Side-chain edits in an antibody Fv designed against ester cyclase

The target is ester cyclase: MSTDENKLLVRDFVGRVINDRDLDAAHTYVAEDVVEQVPFPGQGPGLSGLKDVLRGLFVAFPDMHWTIDEQMAEADKVLTRFTWTGTHDGEFFGVPASGRTVSVWGMVIDRIEHGRIKDTRILMDALGLMRQVGA

The starting Fv, numbered sequentially along each chain, is: VH: QVQLVQSGAEVKKPGASVKVSCKAFGYTFKGYYIHWVRQAPGQGLEWVGWIRPFSGGTNYAQKFQGRVTMTRDTSISTAYMELSRLRSDDTAVYYCARSEDGLARFIIWGQGTMVTVSS VL: DIQMTQSPSSVSASVGDRVTIACRASESIYNRVNWYQQRPGKAPQLLIYAASNLESGVPSRFSGSGSGTDFTLTINSLQPEDFATYYCQQHLRLPWTFGGGTKLEIK

Structure prediction before any mutation:
């Protein structure tokens, strides 16, 4: 796939799986044995681990929305700079719902193999997130 | 300039099918959802479904499930909506619209296609 | 499905009036509401997104407010060109749903 098509793949993943909450469609975009190089605490392996993390975020932030701010691609990798927003309306890492709104920016590099995300590494402003929810 | 141009008005009998086209100009067609929204004469807006041109994936409102098929041809930047087993209450203007940020925030609309279903 | 109930269904007002249109969601949708204006014979046009953000090019006499289940669109000095029908629309979860519309007629 071209670098342009790799960027479109990641964009469609964000739109469908995250923003539309269609976890059942995740197989279209993500390899079953995907490797997360920077896992959340307690994240299990593979696609099922990724879906568990997303499910937890959807419970904690029912209005979560990811905006892609920019993308770059080279060879088999896509860099996506994003901002996500949400309302803290469920338990998140032991912090009970606070009702506070959050805005969290970050970057992710996805490596595309055979038309699917095969490995990923994410960095987001986790300190900022925890401060905004009052932890 | 970004625009969506739809096919012309259609008159159909009950039980027939209709296929409406929506051609995109001025942007990367595969990068954005195409939604279909209809409006019966003198009535409000009703979301029919969307198609993701990149994958061809669709989502239909439950009311239309089993009667609507949305497709696209990326080589000509065109989306299609086909509605089968037409009834008189399917008479409406059918709009296509592009979502701006992956949500149903519709800034760019087609001009609308009137579909009239009468015996 | 999230139901959007819009009121009033129609309103007559004079140029210069302040008009408020209400929209209620069947469950909390946070700030995930858009407002559209539709002139006769035309496609809808986005006015407000995320409850209170003015879309580019929309006159400042339009404003939106609310969160949770109750939302309002306010036109704060009605102009002749504001004769149209107005719709709210939720964008929290599929299927996307619209209010029934409010027809604004200028006296």
């Amino acid at each position: 796939m071209s670098t342009d098509e790799n960027k479109l793949l990641v964009r469609d993943f964000v739109g469908r799986v995250i923003n539309d909450r269609d976890l059942d469609a995740a197989h279209t975009y993500v390899a079953e044995d995907v490797v997360e190089q920077v896992p959340f605490p307690g994240q299990g392996p593979g696609l099922s681990g990724l879906k568990d993390v997303l499910r937890g975020l959807f419970v904690a932030f029912p209005d979560m929305h990811w905006t892609i701010d920019e993308q770059m691609a080279e060879a088999d990798k896509v860099l996506t700079r994003f901002t996500w927003t949400g309302t803290h309306d469920g338990e998140f890492f032991g912090v009970p719902a606070s009702g506070r709104t959050v805005s969290v920016w970050g970057m992710v590099i996805d490596r595309i193999e055979h038309g699917r995300i095969k490995d990923t590494r994410i960095l987001m402003d986790a300190l900022g997130l925890m401060r905004q929810v009052g932890a | 300039q970004v625009q969506l141009v739809q096919s012309g008005a259609e008159v159909k009998k009950p039980g027939a099918s209709v296929k409406v086209s929506c051609k995109a100009f001025g942007y990367t067609f595969k990068g954005y959802y195409i939604h279909w929204v209809r409006q019966a004469p003198g009535q409000g807006l009703e979301w029919v479904g969307w198609i993701r041109p990149f994958s061809g994936g669709t989502n239909y409102a439950q009311k239309f499930q089993g009667r609507v098929t949305m497709t696209r041809d990326t080589s000509i930047s065109t989306a299609y909506m086909e509605l089968s087993r037409l009834r008189s209450d399917d008479t409406a203007v059918y709009y296509c619209a592009r979502s701006e940020d992956g949500l149903a925030r519709f800034i760019i609309w087609g001009q609308g296609t009137m579909v009239t279903v009468s015996s | 499905d999230i139901q959007m109930t819009q009121s009033p269904s129609s309103v007559s007002a004079s140029v210069g009036d302040r008009v408020t249109i209400a929209c209620r969601a069947s469950e909390s949708i946070y700030n995930r509401v858009n407002w559209y204006q539709q002139r006769p014979g035309k496609a809808p046009q986005l006015l407000i997104y995320a409850a209170s953000n003015l879309e580019s090019g929309v006159p400042s006499r339009f404003s939106g407010s609310g969160s949770g289940t109750d939302f309002t669109l306010t036109i704060n000095s009605l102009q002749p060109e504001d004769f149209a029908t107005y719709y709210c629309q939720q964008h929290l979860r599929l299927p996307w749903t619209f209010g029934g519309g409010t027809k604004l007629e200028i006296k």

Every structure and every change in binding described here is a computational prediction, with nothing measured.

The first variant changes H:Gly57 to Asp in CDR-H2 (H: and L: mark the antibody's heavy and light chains, and target residues have no prefix). The glycine only grazes Arg16, on a target helix. The edit is predicted to improve binding and enters the baseline, the best design so far. The aspartate lies against Arg16 and forms a salt bridge with it, so charge pairing probably explains the gain.

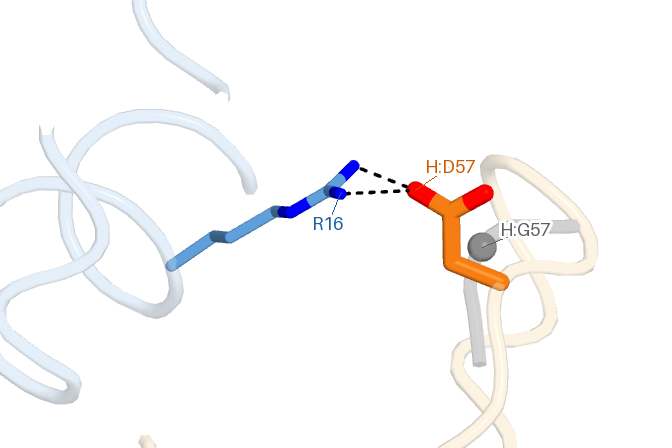
H:Gly57 to Asp beside Arg16, with the old side chain in gray, the new one in orange and target residues in blue. Each close-up shows one of several predicted models, with close polar atoms joined by dashes; only those that persist from model to model count as bonds in the text.

The next variant changes H:Phe54 to Gln, also in CDR-H2, where the ring rests on the helical residues Leu8, Leu9 and Asp12. Predicted binding is greatly impaired, and the phenylalanine stays. No reliable bound arrangement emerges, plausibly because a flexible, polar amide covers leucines poorly.

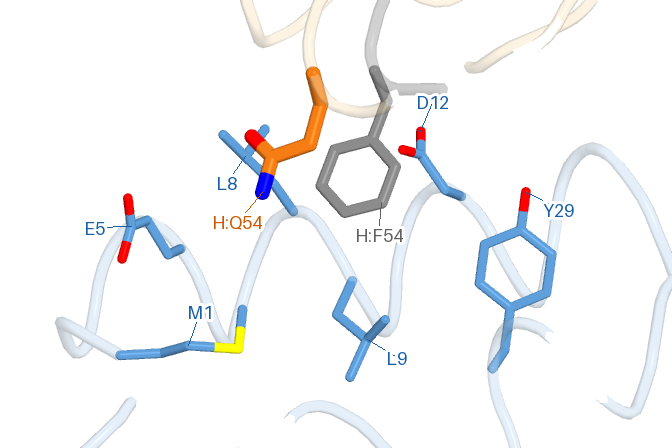
H:Phe54 to Gln, with target residues including Leu8, Leu9 and Asp12.

In CDR-L1, L:Arg32 to Asp reverses a charge. The arginine sits near the like-charged Arg21, touches Asp63 and hydrogen-bonds to the backbone of Asp63 and Met64. The reversal is predicted to impair binding severely and is dropped. The variant cannot be placed on the target with confidence. Aspartate cannot donate hydrogen bonds as arginine does and may repel Asp63, costs that seem to outweigh any relief near Arg21.

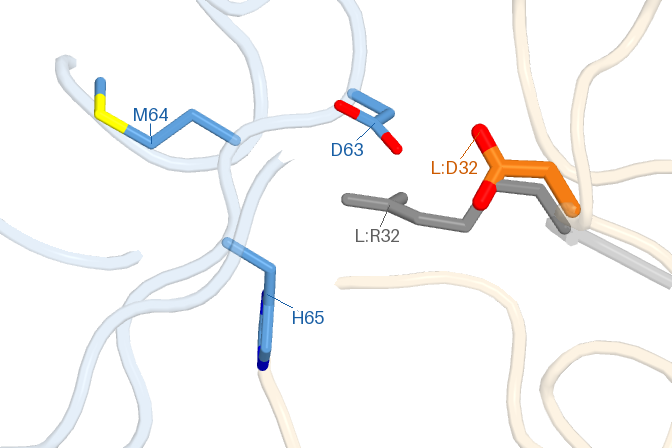
L:Arg32 to Asp, laid onto the baseline pose beside Asp63, Met64 and His65.

In the same loop, L:Tyr30 to Gly removes a side chain that lies across Pro62, Asp63, Thr87 and Asp89 and hydrogen-bonds to Asp89. Binding is expected to be much impaired, so the baseline keeps tyrosine. The modelled complex becomes uncertain, probably because glycine offers this largely loop-built patch neither a broad surface nor a hydroxyl.

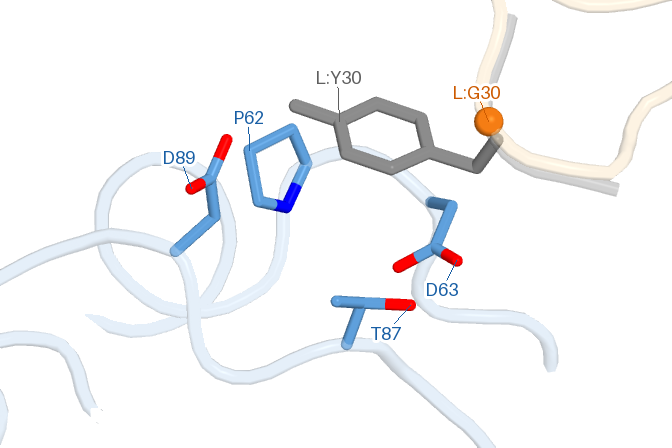
L:Tyr30 to Gly, overlaid on the baseline pose with Pro62, Asp63, Thr87 and Asp89.

Changing H:Asp57 to Arg replaces the salt-bridge partner of Arg16. A large impairment of binding is predicted, and the aspartate is retained. The new contacts cannot be read reliably, but a long, positive side chain would be likely to crowd and repel Arg16.

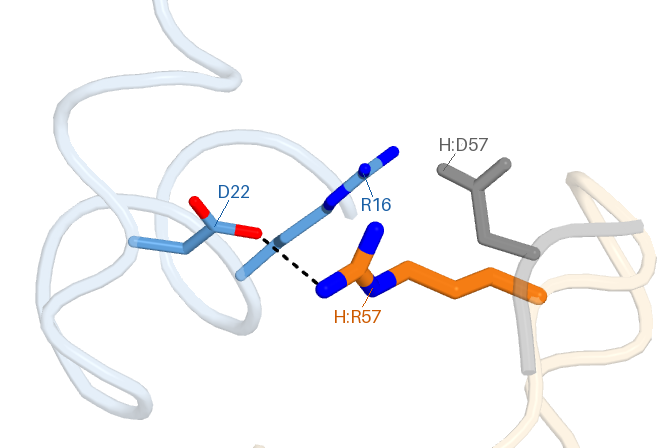
H:Asp57 to Arg, shown with Arg16 and Asp22.

Another variant combines H:Gly31 to Glu in CDR-H1 with H:Ala104 to Gln in CDR-H3. The glycine brushes Leu8 and Arg11, while the alanine has no consistent target contact. Together the edits improve predicted binding, and both are carried forward. H:Glu31 rests on Leu8, and H:Gln104 hydrogen-bonds to Asp20. Elsewhere, H:Phe54 gains contact with Glu5 and H:Asp57 hydrogen-bonds to Tyr29, while H:Tyr33 loses its packing against Asp20 and its hydrogen bond to the Gly15 backbone. The longer side chains may bridge gaps that the small ones leave open, though neither edit can be credited alone.

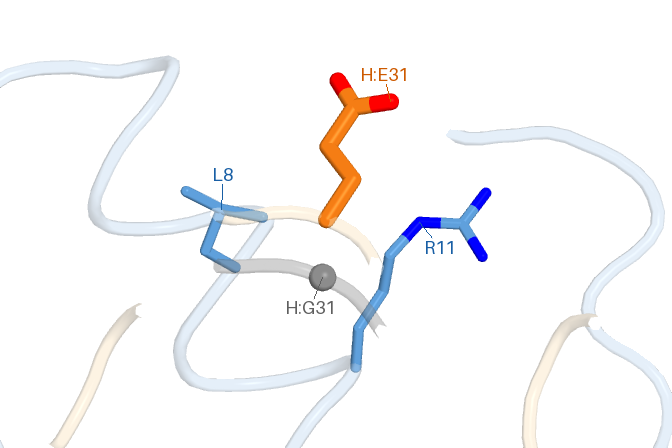
H:Gly31 to Glu beside Leu8 and Arg11.

With H:Asp57 to Tyr, an aromatic ring replaces the carboxylate that now engages both Arg16 and Tyr29. This is predicted to impair binding greatly, and the baseline is unchanged. No dependable pose results. Tyrosine gives up the negative charge and, like arginine, may be too large for a position that accommodates glycine and aspartate.

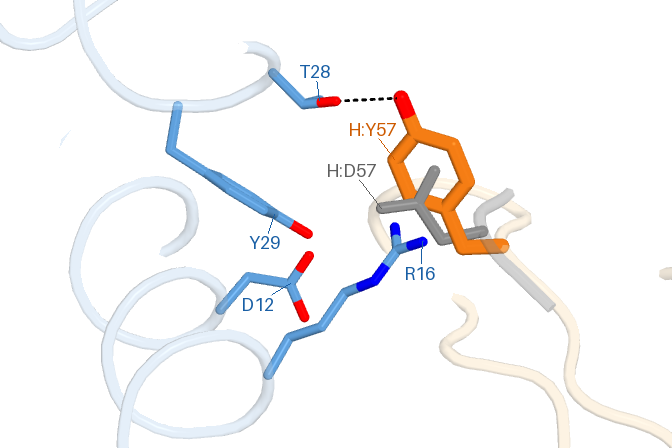
H:Asp57 to Tyr among Asp12, Arg16, Thr28 and Tyr29.

The edit H:Glu31 to Val alters a residue that leans on Leu8. Computed binding is sharply impaired, so glutamate remains. Valine might seem a natural partner for leucine, but the complex is too uncertain for contacts to explain the result. Its branching close to the backbone may suit this loop less well than either glycine or glutamate does.

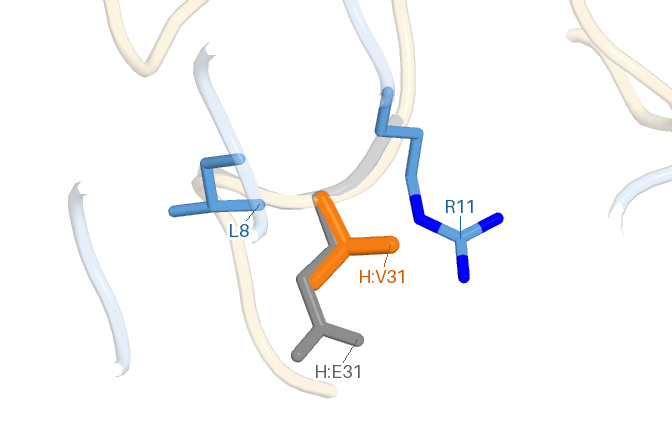
H:Glu31 to Val beside Leu8 and Arg11.

Changing H:Phe54 to Leu puts an aliphatic group where the ring now covers Glu5, Leu8 and Leu9. The edit is predicted to impair binding heavily and is set aside. The Fv finds no convincing placement, which suggests that hydrophobicity is insufficient without the ring's reach and flat face.

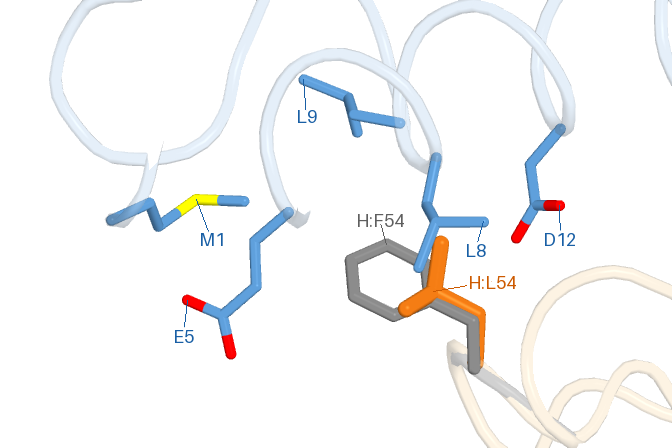
H:Phe54 to Leu, laid onto the baseline pose near Glu5, Leu8 and Leu9.

The edit H:Phe54 to Tyr adds a hydroxyl to the ring that touches those same residues. Predicted binding is again greatly impaired, and phenylalanine is kept. There is no trustworthy pose to inspect, but the hydroxyl may clash or be buried without a partner. Taken with glutamine and leucine, this points to a site selective for both shape and nonpolar character.

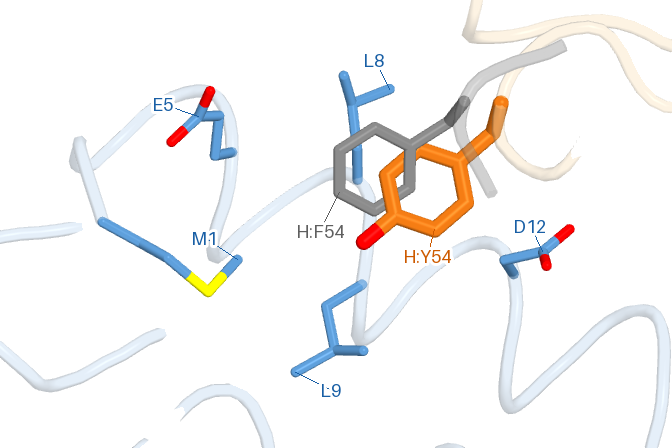
H:Phe54 to Tyr near Glu5, Leu8, Leu9 and Asp12.

In CDR-H3, H:Gly102 to Pro replaces a residue in only glancing contact with His65. Binding is predicted to improve, and proline joins the baseline. Its ring settles against Gly15, and H:Gln104 gains packing against His65. Proline probably fits the space left by a helical glycine, and it may also steady the antibody loop.

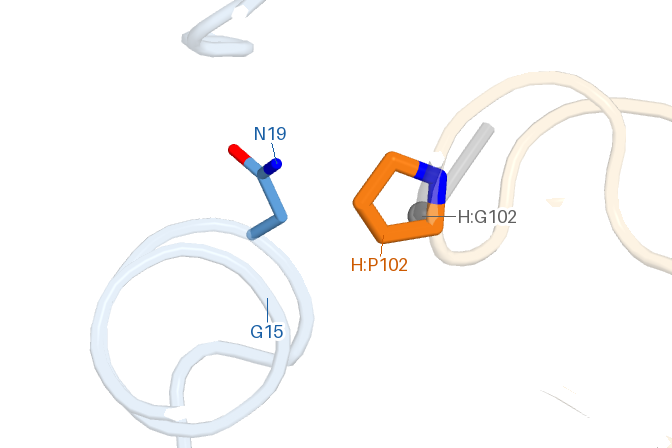
H:Gly102 to Pro, shown with Gly15 and Asn19.

The next variant pairs H:Ile107 to Asp in CDR-H3 with L:Trp96 to Leu in CDR-L3. The isoleucine makes no lasting target contact, and the tryptophan just reaches Asp20. The pair is predicted to improve binding greatly, and both edits are adopted. Neither new residue holds a target contact, yet H:Pro102 now meets Asp20 and L:Leu92 forms a backbone hydrogen bond with Arg21. The effect therefore appears indirect, perhaps a resettling of the two loops, and the share of each edit is unknown.

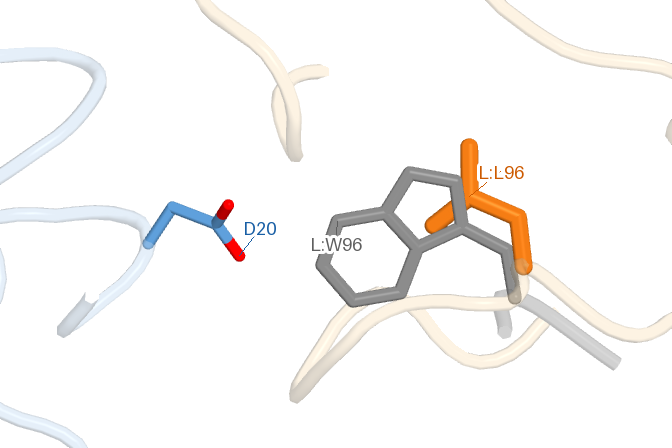
L:Trp96 to Leu, shown with Asp20.

In CDR-H2, H:Arg52 to Ile replaces a side chain that lies against Asp12 and forms a salt bridge with it. The edit improves predicted binding and is kept. Isoleucine only skims Asp12, Arg16 and Tyr29, and H:Glu31 loses its packing against Leu8, so the contacts do not explain the gain. One possibility is that holding a positive charge near Arg16 costs more than the salt bridge returns.

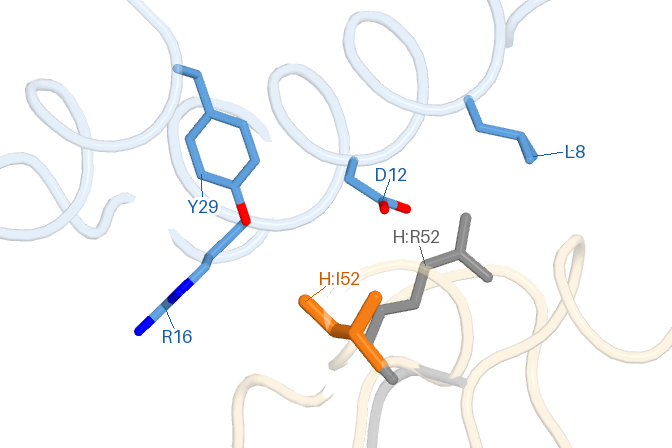
H:Arg52 to Ile among Leu8, Asp12, Arg16 and Tyr29.

Changing H:Gln104 to Trp enlarges a residue that now touches and hydrogen-bonds to His65, on a target strand. Binding is predicted to be strongly impaired, so glutamine stays. The Fv shifts on the target, and tryptophan makes no stable contact with it. The rigid indole probably cannot fit where the slender amide reaches His65.

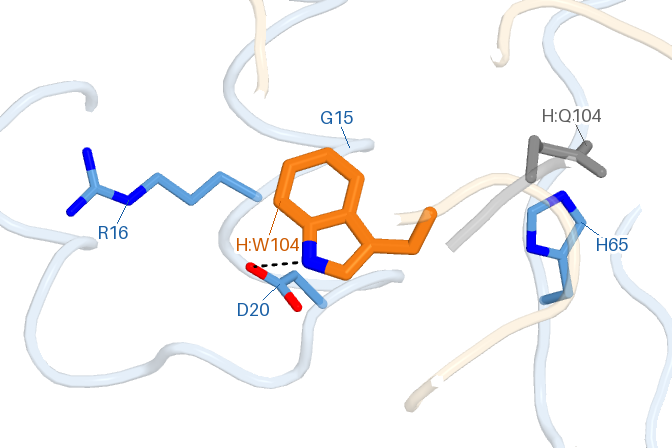
H:Gln104 to Trp, shown with Gly15, Arg16, Asp20 and His65.

The best design overall carries H:Glu31, H:Ile52, H:Asp57, H:Pro102, H:Gln104, H:Asp107 and L:Leu96. Its interface is modelled with confidence, and its predicted binding is greatly improved over the start.

Its sequence is: VH: QVQLVQSGAEVKKPGASVKVSCKAFGYTFKEYYIHWVRQAPGQGLEWVGWIIPFSGDTNYAQKFQGRVTMTRDTSISTAYMELSRLRSDDTAVYYCARSEDPLQRFDIWGQGTMVTVSS VL: DIQMTQSPSSVSASVGDRVTIACRASESIYNRVNWYQQRPGKAPQLLIYAASNLESGVPSRFSGSGSGTDFTLTINSLQPEDFATYYCQQHLRLPLTFGGGTKLEIK

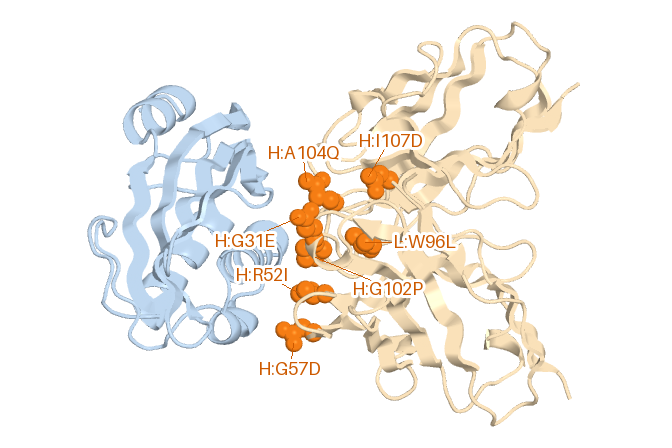
The whole final complex, with the target in pale blue, the Fv in pale orange and side chains that differ from the start as orange spheres.

Against the target's helices, the predictions favor H:Phe54 over Glu5 and Leu8, with H:Lys30 also touching Leu8, and a short acid, H:Asp57, paired with Arg16, against which H:Trp50 also rests. In CDR-H3 they favor compact H:Pro102 against Gly15 and Asp20 and slim, polar H:Gln104 at His65. H:Asp101 adds a hydrogen bond to Asn19, while H:Leu103 and L:Leu94 contact Asp20, although these positions are not varied. Around Asp63, the predictions favor the broad ring of L:Tyr30, whose hydroxyl can reach Asp89, and the hydrogen-bond donor L:Arg32, supported by L:Leu92. They also prefer isoleucine to arginine at H:52 and, as a pair, H:Asp107 and L:Leu96.

The choices predicted to impair binding are even close substitutes for H:Phe54, bulky or positive residues at H:57, valine at H:31, tryptophan at H:104, an acid at L:32 and removal of the L:Tyr30 side chain.